Design review of a nanobody against a Bacteroidota nucleotidyltransferase

The surface covered by the nanobody on this Bacteroidota nucleotidyltransferase comprised a helix near the N-terminus, the loop after it, and a second helical stretch farther along the chain. It offered a mixture of charged, polar and hydrophobic side chains. All structures and binding effects described here were computed, and none was measured.

Target sequence: MEPNALIIQKIKTFFLDKPVKKVYVFGSFARGEANENSDIDLYLELDYQQNTGLAFYGWFEQLKELLHVDVDLVTTNSASPYLKPFIEKDKRLVYERLS

Starting nanobody (VHH) sequence: EVQLVESGGGLVQAGGSLRLSCAASGFTSDYTITYWYRQAPGKEREWVAAISTKGRTLYADSVKGRFTISRDNSKNTVYLQMNSLKPEDTAVYYCNVLELFLGGRVEEYWGQGTQVTVSS

Predicted complex (target, then binder):
């Protein structure tokens, strides 16, 4: 697994042109408990005013290839009410679109 | 075939400026992210800056406010303007491009590097 700082930098740059307002990490990676077998859990606040149509479907595959680990994507609208409090407790902001 | 050609390195006194160029050709995807990395002797390679296809930028804290990454789409060239250079900026600077495809495939390309030396 790549160093955590490099992983975070790759996540930030990946989302620069995506219709996403905010990206957080959560779960074991955010708590500093990840090992080489851990997934990276991303929590996304999408920009629903934009419809790119094409970009969304490739993201988890592109991120897996970019980061060399499995990536789980959860949106703020798709997180279950039972899971959301745990995500909100763990989450750490890694990308926020400015303007 | 994709080609990356870096230029603009050299020797400069502390406080000076240099502009690096990364000229690229051969991409078949419309979606690229261009990075500059640097590596000083005996140290690990570190990320410096990035620019997206749409021109959005991101900088490492160590260079923010001093370096500016930009692109000229008409020349398929990405620039790194380095101002207020410090001896700790001395390194080989590498251009790195990620080519992103709609099906999820990612291709990665590296330049050969250009030396920047900042004397005190």

Numbering runs sequentially along each chain and follows no antibody scheme. All changes were in the binder. Each variant was made from, and compared with, the best design up to that point, called the parent sequence.

With p.Tyr31Glu in CDR1, predicted binding was greatly improved. The starting nanobody could not be placed reliably on the target, whereas the variant docked with Glu31 in a salt bridge to target Lys18. Pairing an acid with this loop lysine probably helped fix the orientation. The variant became the parent sequence.

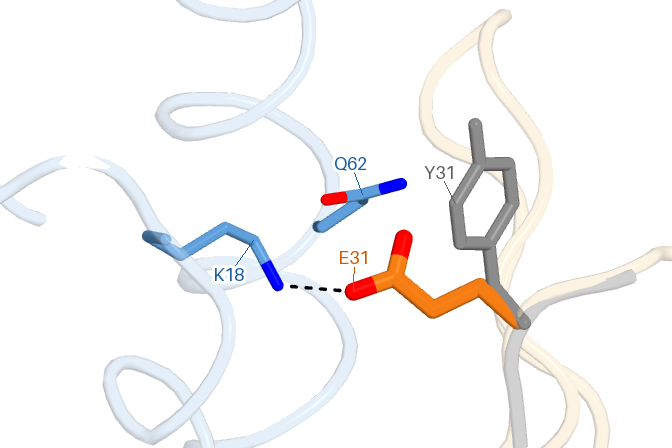
The p.Tyr31Glu change beside target Lys18 and Gln62, with the old side chain gray, the new one orange and target residues blue. Only one of the repeated predictions is pictured each time, with dashes for its possible hydrogen bonds; only those that persist from model to model count as bonds in the text.

Predicted affinity rose with p.Ile33Leu + p.Thr57Ser. In CDR1, Ile33 had rested against target Thr13, and Leu33 reached target Phe14 as well. In CDR2, Ser57 grazed target Leu16, where Thr57 had made no lasting contact. Binder Tyr35 lost a hydrogen bond to target Thr13. The wider hydrophobic contact may have outweighed that loss, though neither change was tested alone. Both were carried forward.

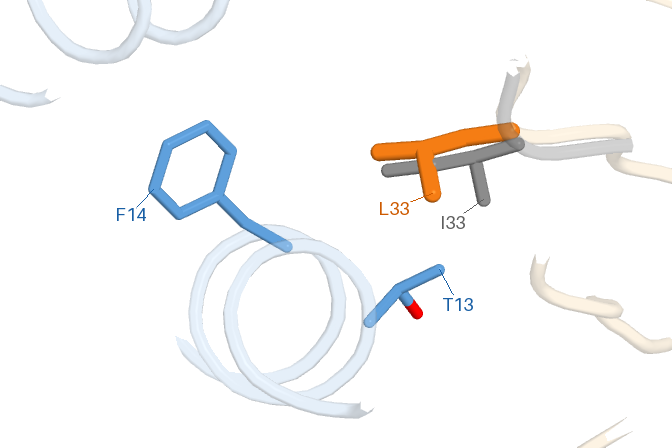
The p.Ile33Leu change with target Thr13 and Phe14.

The variant p.Leu33Val + p.Tyr35Phe, both in CDR1, was predicted to bind more weakly. The shorter Val33 kept target Thr13 but lost Phe14. Binder Phe35 added target Lys10 to its Thr13 contact, and binder Tyr37 met target Leu6, but these gains apparently did not compensate. The pair was dropped.

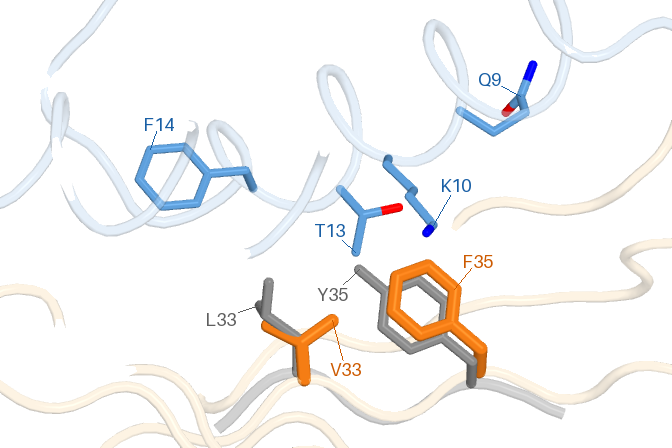
The p.Leu33Val + p.Tyr35Phe changes with target Gln9, Lys10, Thr13 and Phe14.

In CDR2, p.Ser52His sharply reduced predicted binding. Ser52 had lain against target Leu16 and hydrogen-bonded to target Asp17. With histidine, no reliable binding arrangement emerged, perhaps because the ring could not fit where the small hydroxyl had. Serine stayed.

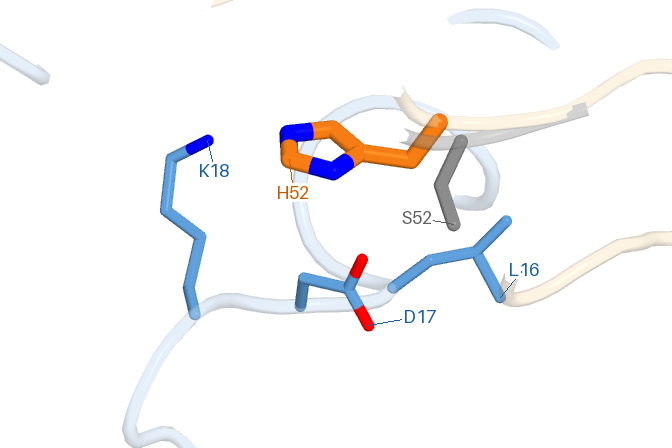
The p.Ser52His change near target Leu16, Asp17 and Lys18.

For p.Ala50Asn + p.Ser52Glu, predicted affinity fell steeply. These small CDR2 residues had sat against target Thr13, Leu16 and Asp17, and the variant could not be docked with confidence. Added bulk, or an acid facing target Asp17, could have been responsible. Neither change was kept.

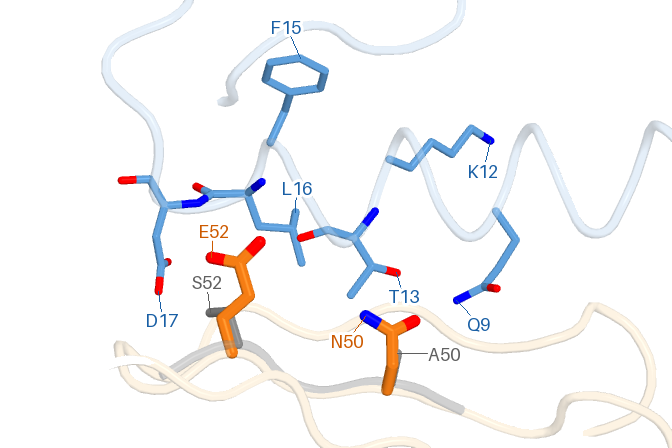
The p.Ala50Asn + p.Ser52Glu changes overlaid on the parent's pose, with target Gln9, Lys12, Thr13, Phe15, Leu16 and Asp17.

Combining p.Ser52Lys + p.Val106Ile greatly reduced predicted binding. In the parent sequence, which was retained, Ser52 bonded to target Asp17 and Val106 in CDR3 leaned on target Gln62 and Glu65. The variant had no dependable placement, although lysine could in principle pair with the aspartate. That suggested limited room at binder position 52, but the isoleucine may also have contributed.

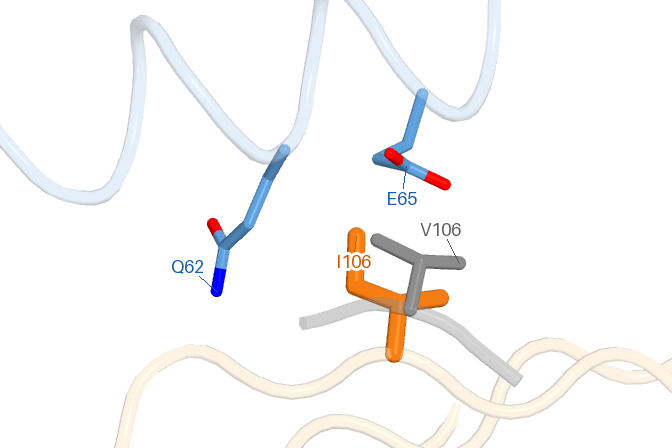
The p.Val106Ile change overlaid on the parent's pose, with target Gln62 and Glu65.

The pair p.Ala50His + p.Gly104Arg was predicted to bind much more weakly. His50 still touched target Thr13, while Arg104 in CDR3 brushed only Gln62 on the target helix that glycine had skimmed. Binder Tyr35 regained its hydrogen bond to target Thr13, but binder Leu33 lost that threonine and binder Ser52 lost target Leu16. The larger side chains may have shifted the binder, and both were discarded.

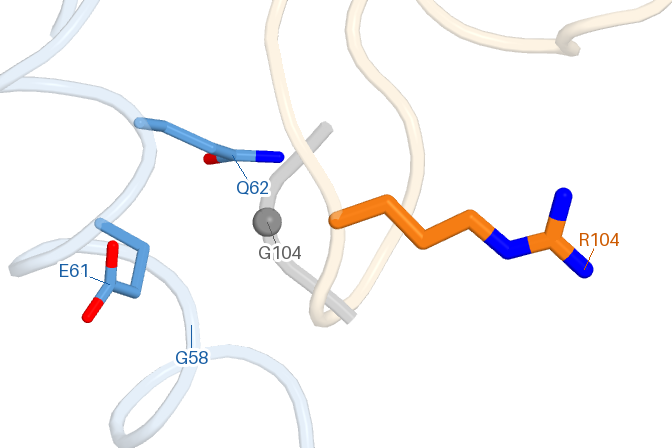
The p.Gly104Arg change with target Gly58, Glu61 and Gln62.

On reverting CDR1 with p.Glu31Tyr, predicted affinity fell sharply. Tyr31 lay against target Asp17 and hydrogen-bonded to it, but the salt bridge to target Lys18 was gone. These neutral contacts appeared to be a poor substitute for the charge pair, and Glu31 remained.

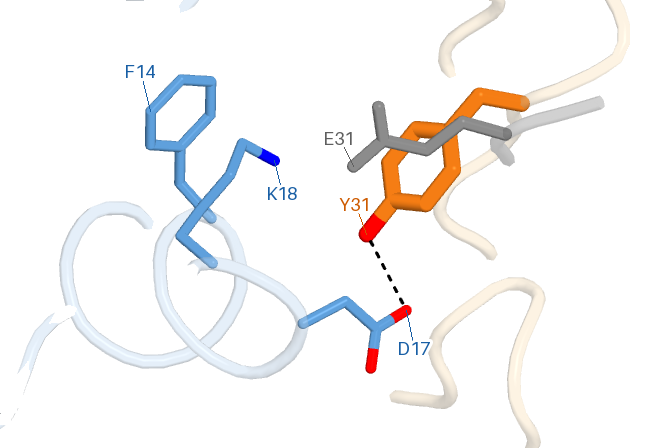
The p.Glu31Tyr change with target Phe14, Asp17 and Lys18.

In CDR3, p.Leu98Asp improved predicted binding. Leu98 had touched target Leu66, and Asp98 preserved that contact while adding a salt bridge to target Lys10. Binder Val106 also reached target Leu66. The short acid seemed to suit a position within reach of both helices, using a positive charge that leucine could not. This variant became the parent sequence.

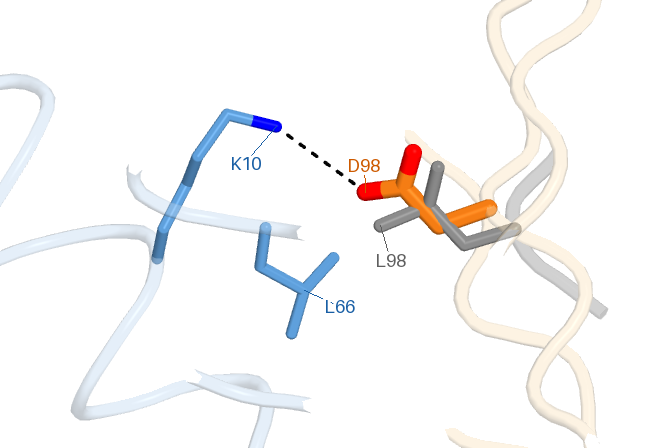
The p.Leu98Asp change with target Lys10 and Leu66.

Predicted binding was greatly reduced by p.Leu58Glu + p.Val106Phe. Leu58 in CDR2 had spanned target Lys12, Thr13 and Leu16, whereas Glu58 kept only Leu16 and formed no salt bridge with the lysine. In CDR3, Phe106 held target Glu65 and Leu66 but lost Gln62. Packing thinned at both sites, so either could have mattered, and the pair was set aside.

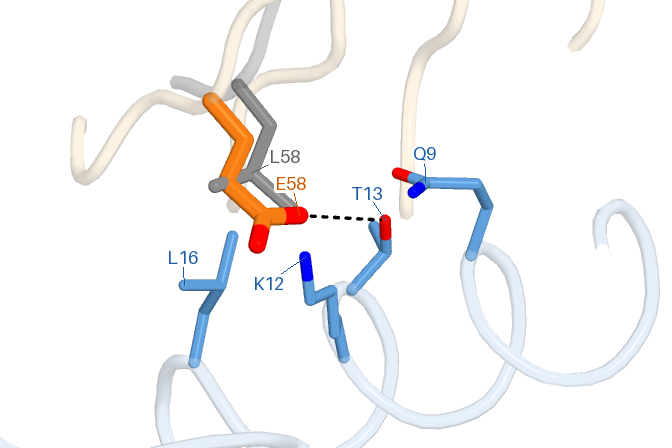
The p.Leu58Glu change with target Gln9, Lys12, Thr13 and Leu16.

With p.Ala50Leu alone, the nanobody was predicted to bind far more weakly. The methyl group of Ala50 had sat against target Thr13, and leucine left no trustworthy model of the complex. Together with the asparagine and histidine variants, this pointed to a space suited to a small residue. Alanine was kept.

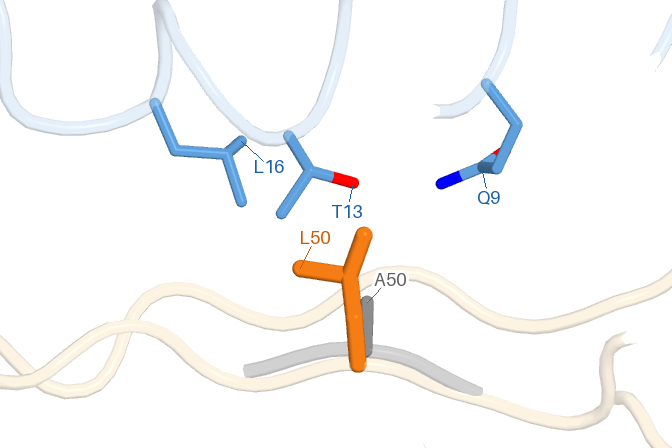
The p.Ala50Leu change overlaid on the parent's pose, with target Gln9, Thr13 and Leu16.

The CDR2 change p.Lys54Gly left predicted binding essentially unchanged. Glycine gave up the lysine's packing against target Asp17 but preserved the backbone hydrogen bond to it, suggesting that the main chain supplied the useful contact. With no clear gain, the parent sequence kept Lys54.

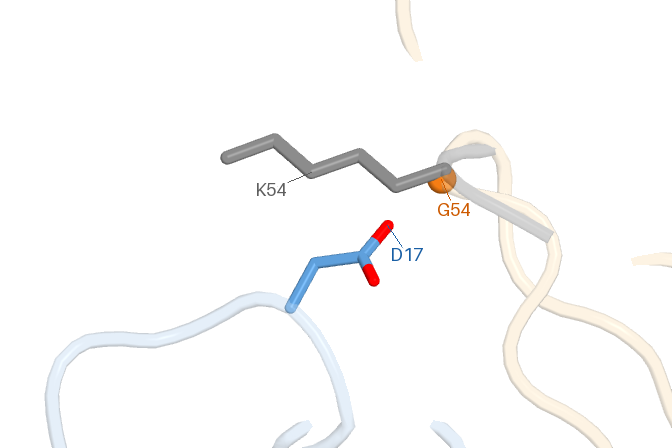
The p.Lys54Gly change beside target Asp17.

Predicted affinity fell steeply with p.Arg56His + p.Gly104Arg. In CDR2, His56 stayed against target Leu16 and bonded to its backbone, but made only a hydrogen bond to target Asp17 where Arg56 had formed a salt bridge. Arg104 gained a salt bridge to target Glu65, and binder Tyr35 met target Lys10. However, binder Glu31 parted from target Lys18, and binder Leu33 and Leu100 both left target Phe14. The new contacts seemed to cost more valuable ones, and neither change was adopted.

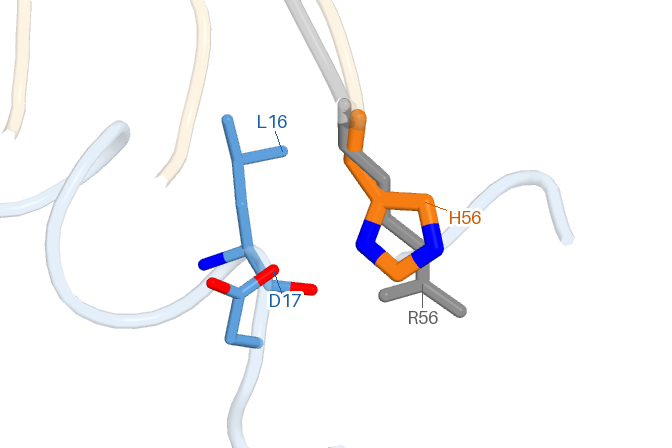
The p.Arg56His change with target Leu16 and Asp17.

The CDR1 variant p.Glu31Lys + p.Leu33Tyr was predicted to bind much more weakly. It found no convincing position on the target and was dropped. Lys31 would have faced target Lys18 with a like charge, and Tyr33 may have crowded target Thr13 and Phe14, but the two effects could not be separated.

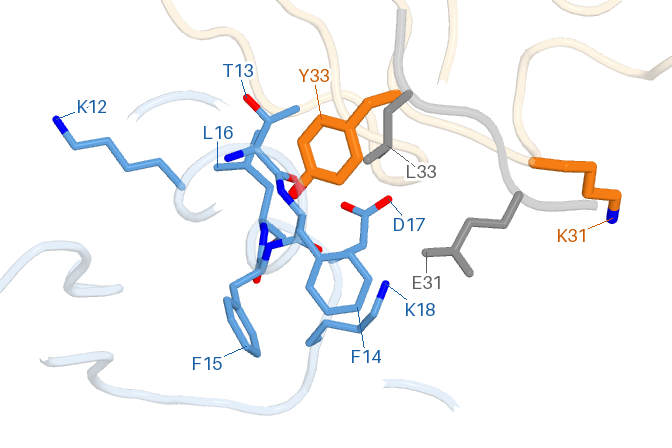
The p.Glu31Lys + p.Leu33Tyr changes overlaid on the parent's pose, with target residues Lys12 through Lys18.

After p.Glu31Leu, predicted binding was reduced. Leucine could not replace the salt bridge to target Lys18 and made no persistent target contact. This again supported a role for the negative charge, though the contacts did not explain why leucine cost less than tyrosine had in an earlier parent sequence. Glu31 stayed.

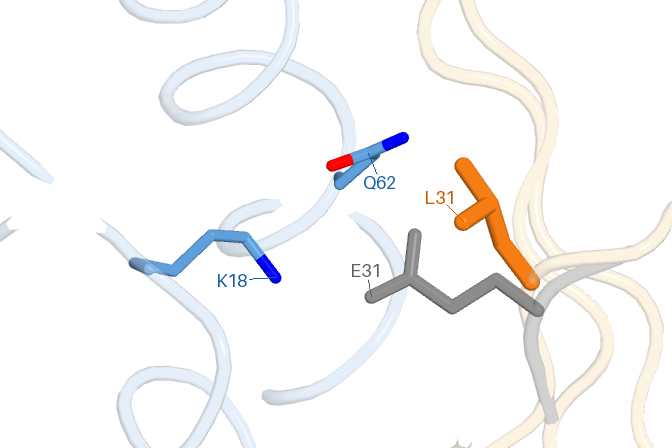
The p.Glu31Leu change with target Lys18 and Gln62.

Predicted affinity was about the same with p.Thr53Ser in CDR2. Both residues made a backbone hydrogen bond to target Asp17, so the threonine's methyl group appeared to matter little. The parent sequence was left as it was.

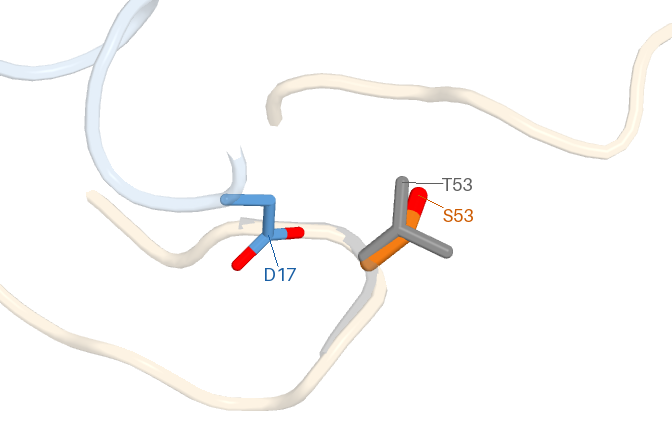
The p.Thr53Ser change beside target Asp17.

Introducing p.Leu33Arg + p.Ser57Gln greatly reduced predicted binding. Arg33 still touched target Thr13, but exchanged packing on target Phe14 for a hydrogen bond to its backbone and brought a positive charge close to target Lys18. Gln57 lost the serine's light touch on target Leu16, and binder Ala50 came away from target Thr13. Repulsion and poorer packing were both plausible causes, and the pair was not kept.

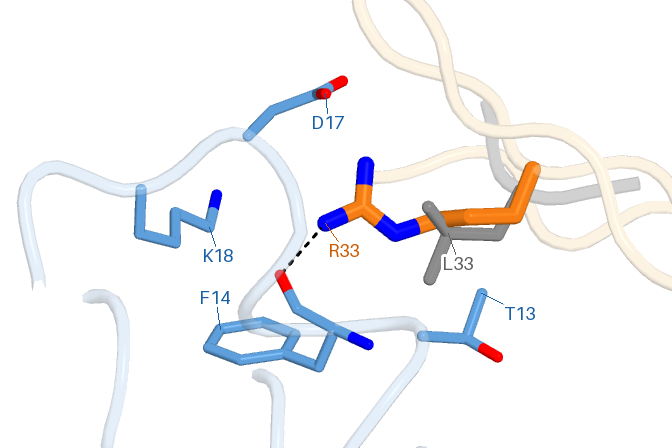
The p.Leu33Arg change with target Thr13, Phe14, Asp17 and Lys18.

With p.Leu33Asn, predicted affinity fell sharply. Leucine had covered target Thr13 and Phe14, whereas the asparagine variant could not be placed reliably. Because the two residues are similar in size, the result suggested a need for nonpolar character here. Leu33 was retained.

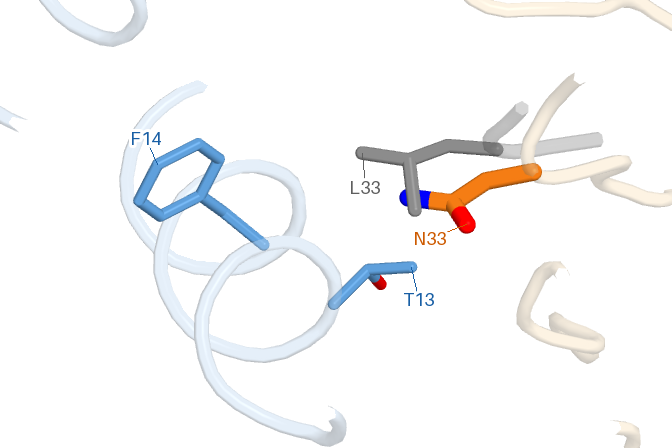
The p.Leu33Asn change with target Thr13 and Phe14.

The variant p.Lys54Leu was predicted to bind far more weakly. Lys54 had packed against target Asp17 and made a backbone hydrogen bond to it, but leucine gave no well-defined complex and was rejected. Since glycine had been tolerated, loss of the lysine's packing or charge did not explain this. A branched hydrophobic side chain may have disturbed the CDR2 turn.

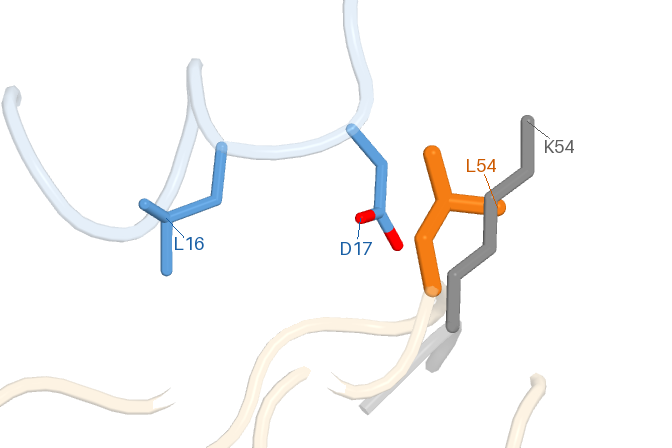
The p.Lys54Leu change overlaid on the parent's pose, with target Leu16 and Asp17.

The best design overall carried p.Tyr31Glu + p.Ile33Leu + p.Thr57Ser + p.Leu98Asp. It was predicted to bind much more tightly than the starting nanobody, and its interface was modelled with confidence.

Final sequence: EVQLVESGGGLVQAGGSLRLSCAASGFTSDETLTYWYRQAPGKEREWVAAISTKGRSLYADSVKGRFTISRDNSKNTVYLQMNSLKPEDTAVYYCNVDELFLGGRVEEYWGQGTQVTVSS

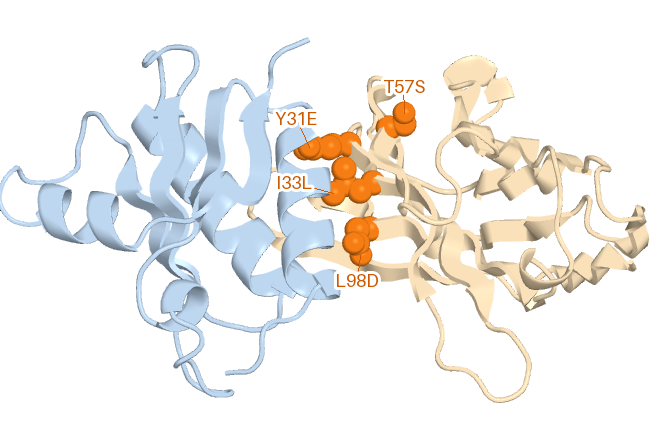
The whole final complex, with the target pale blue, the binder pale orange and the side chains that differ from the start as orange spheres.

The predictions favored a binder that covered the target's hydrophobic patch and matched the charges around it. Acids at binder positions 31 and 98 paired with target Lys18 and Lys10, and each improved predicted binding as a single change. Target Asp17 was held by binder Ser52, the positive charge of Arg56 and backbone hydrogen bonds at positions 53 and 54, although Arg56 was never changed alone.

For packing, the predictions favored leucine at binder position 33, against target Thr13 and Phe14, with small residues at 50 and 52. Binder Tyr35, Leu58 and framework Trp47 also lay along that first helix. In CDR3, Leu100 bridged target Phe14 and Leu66, Phe101 made a backbone hydrogen bond to target Gln62, and Val106 covered target Gln62, Glu65 and Leu66. None of these supporting residues was tested in isolation.

The predictions argued against bulk at binder positions 50 and 52, removal of the acid at 31, polar or positive side chains at 33, and leucine at 54. Both variants with Arg104 fared poorly, though each carried a second change. Serine at 53 and glycine at 54 were tolerated without benefit. Overall, the predictions favored adding complementary charges while leaving the close packing over target Thr13, Phe14 and Leu16 intact.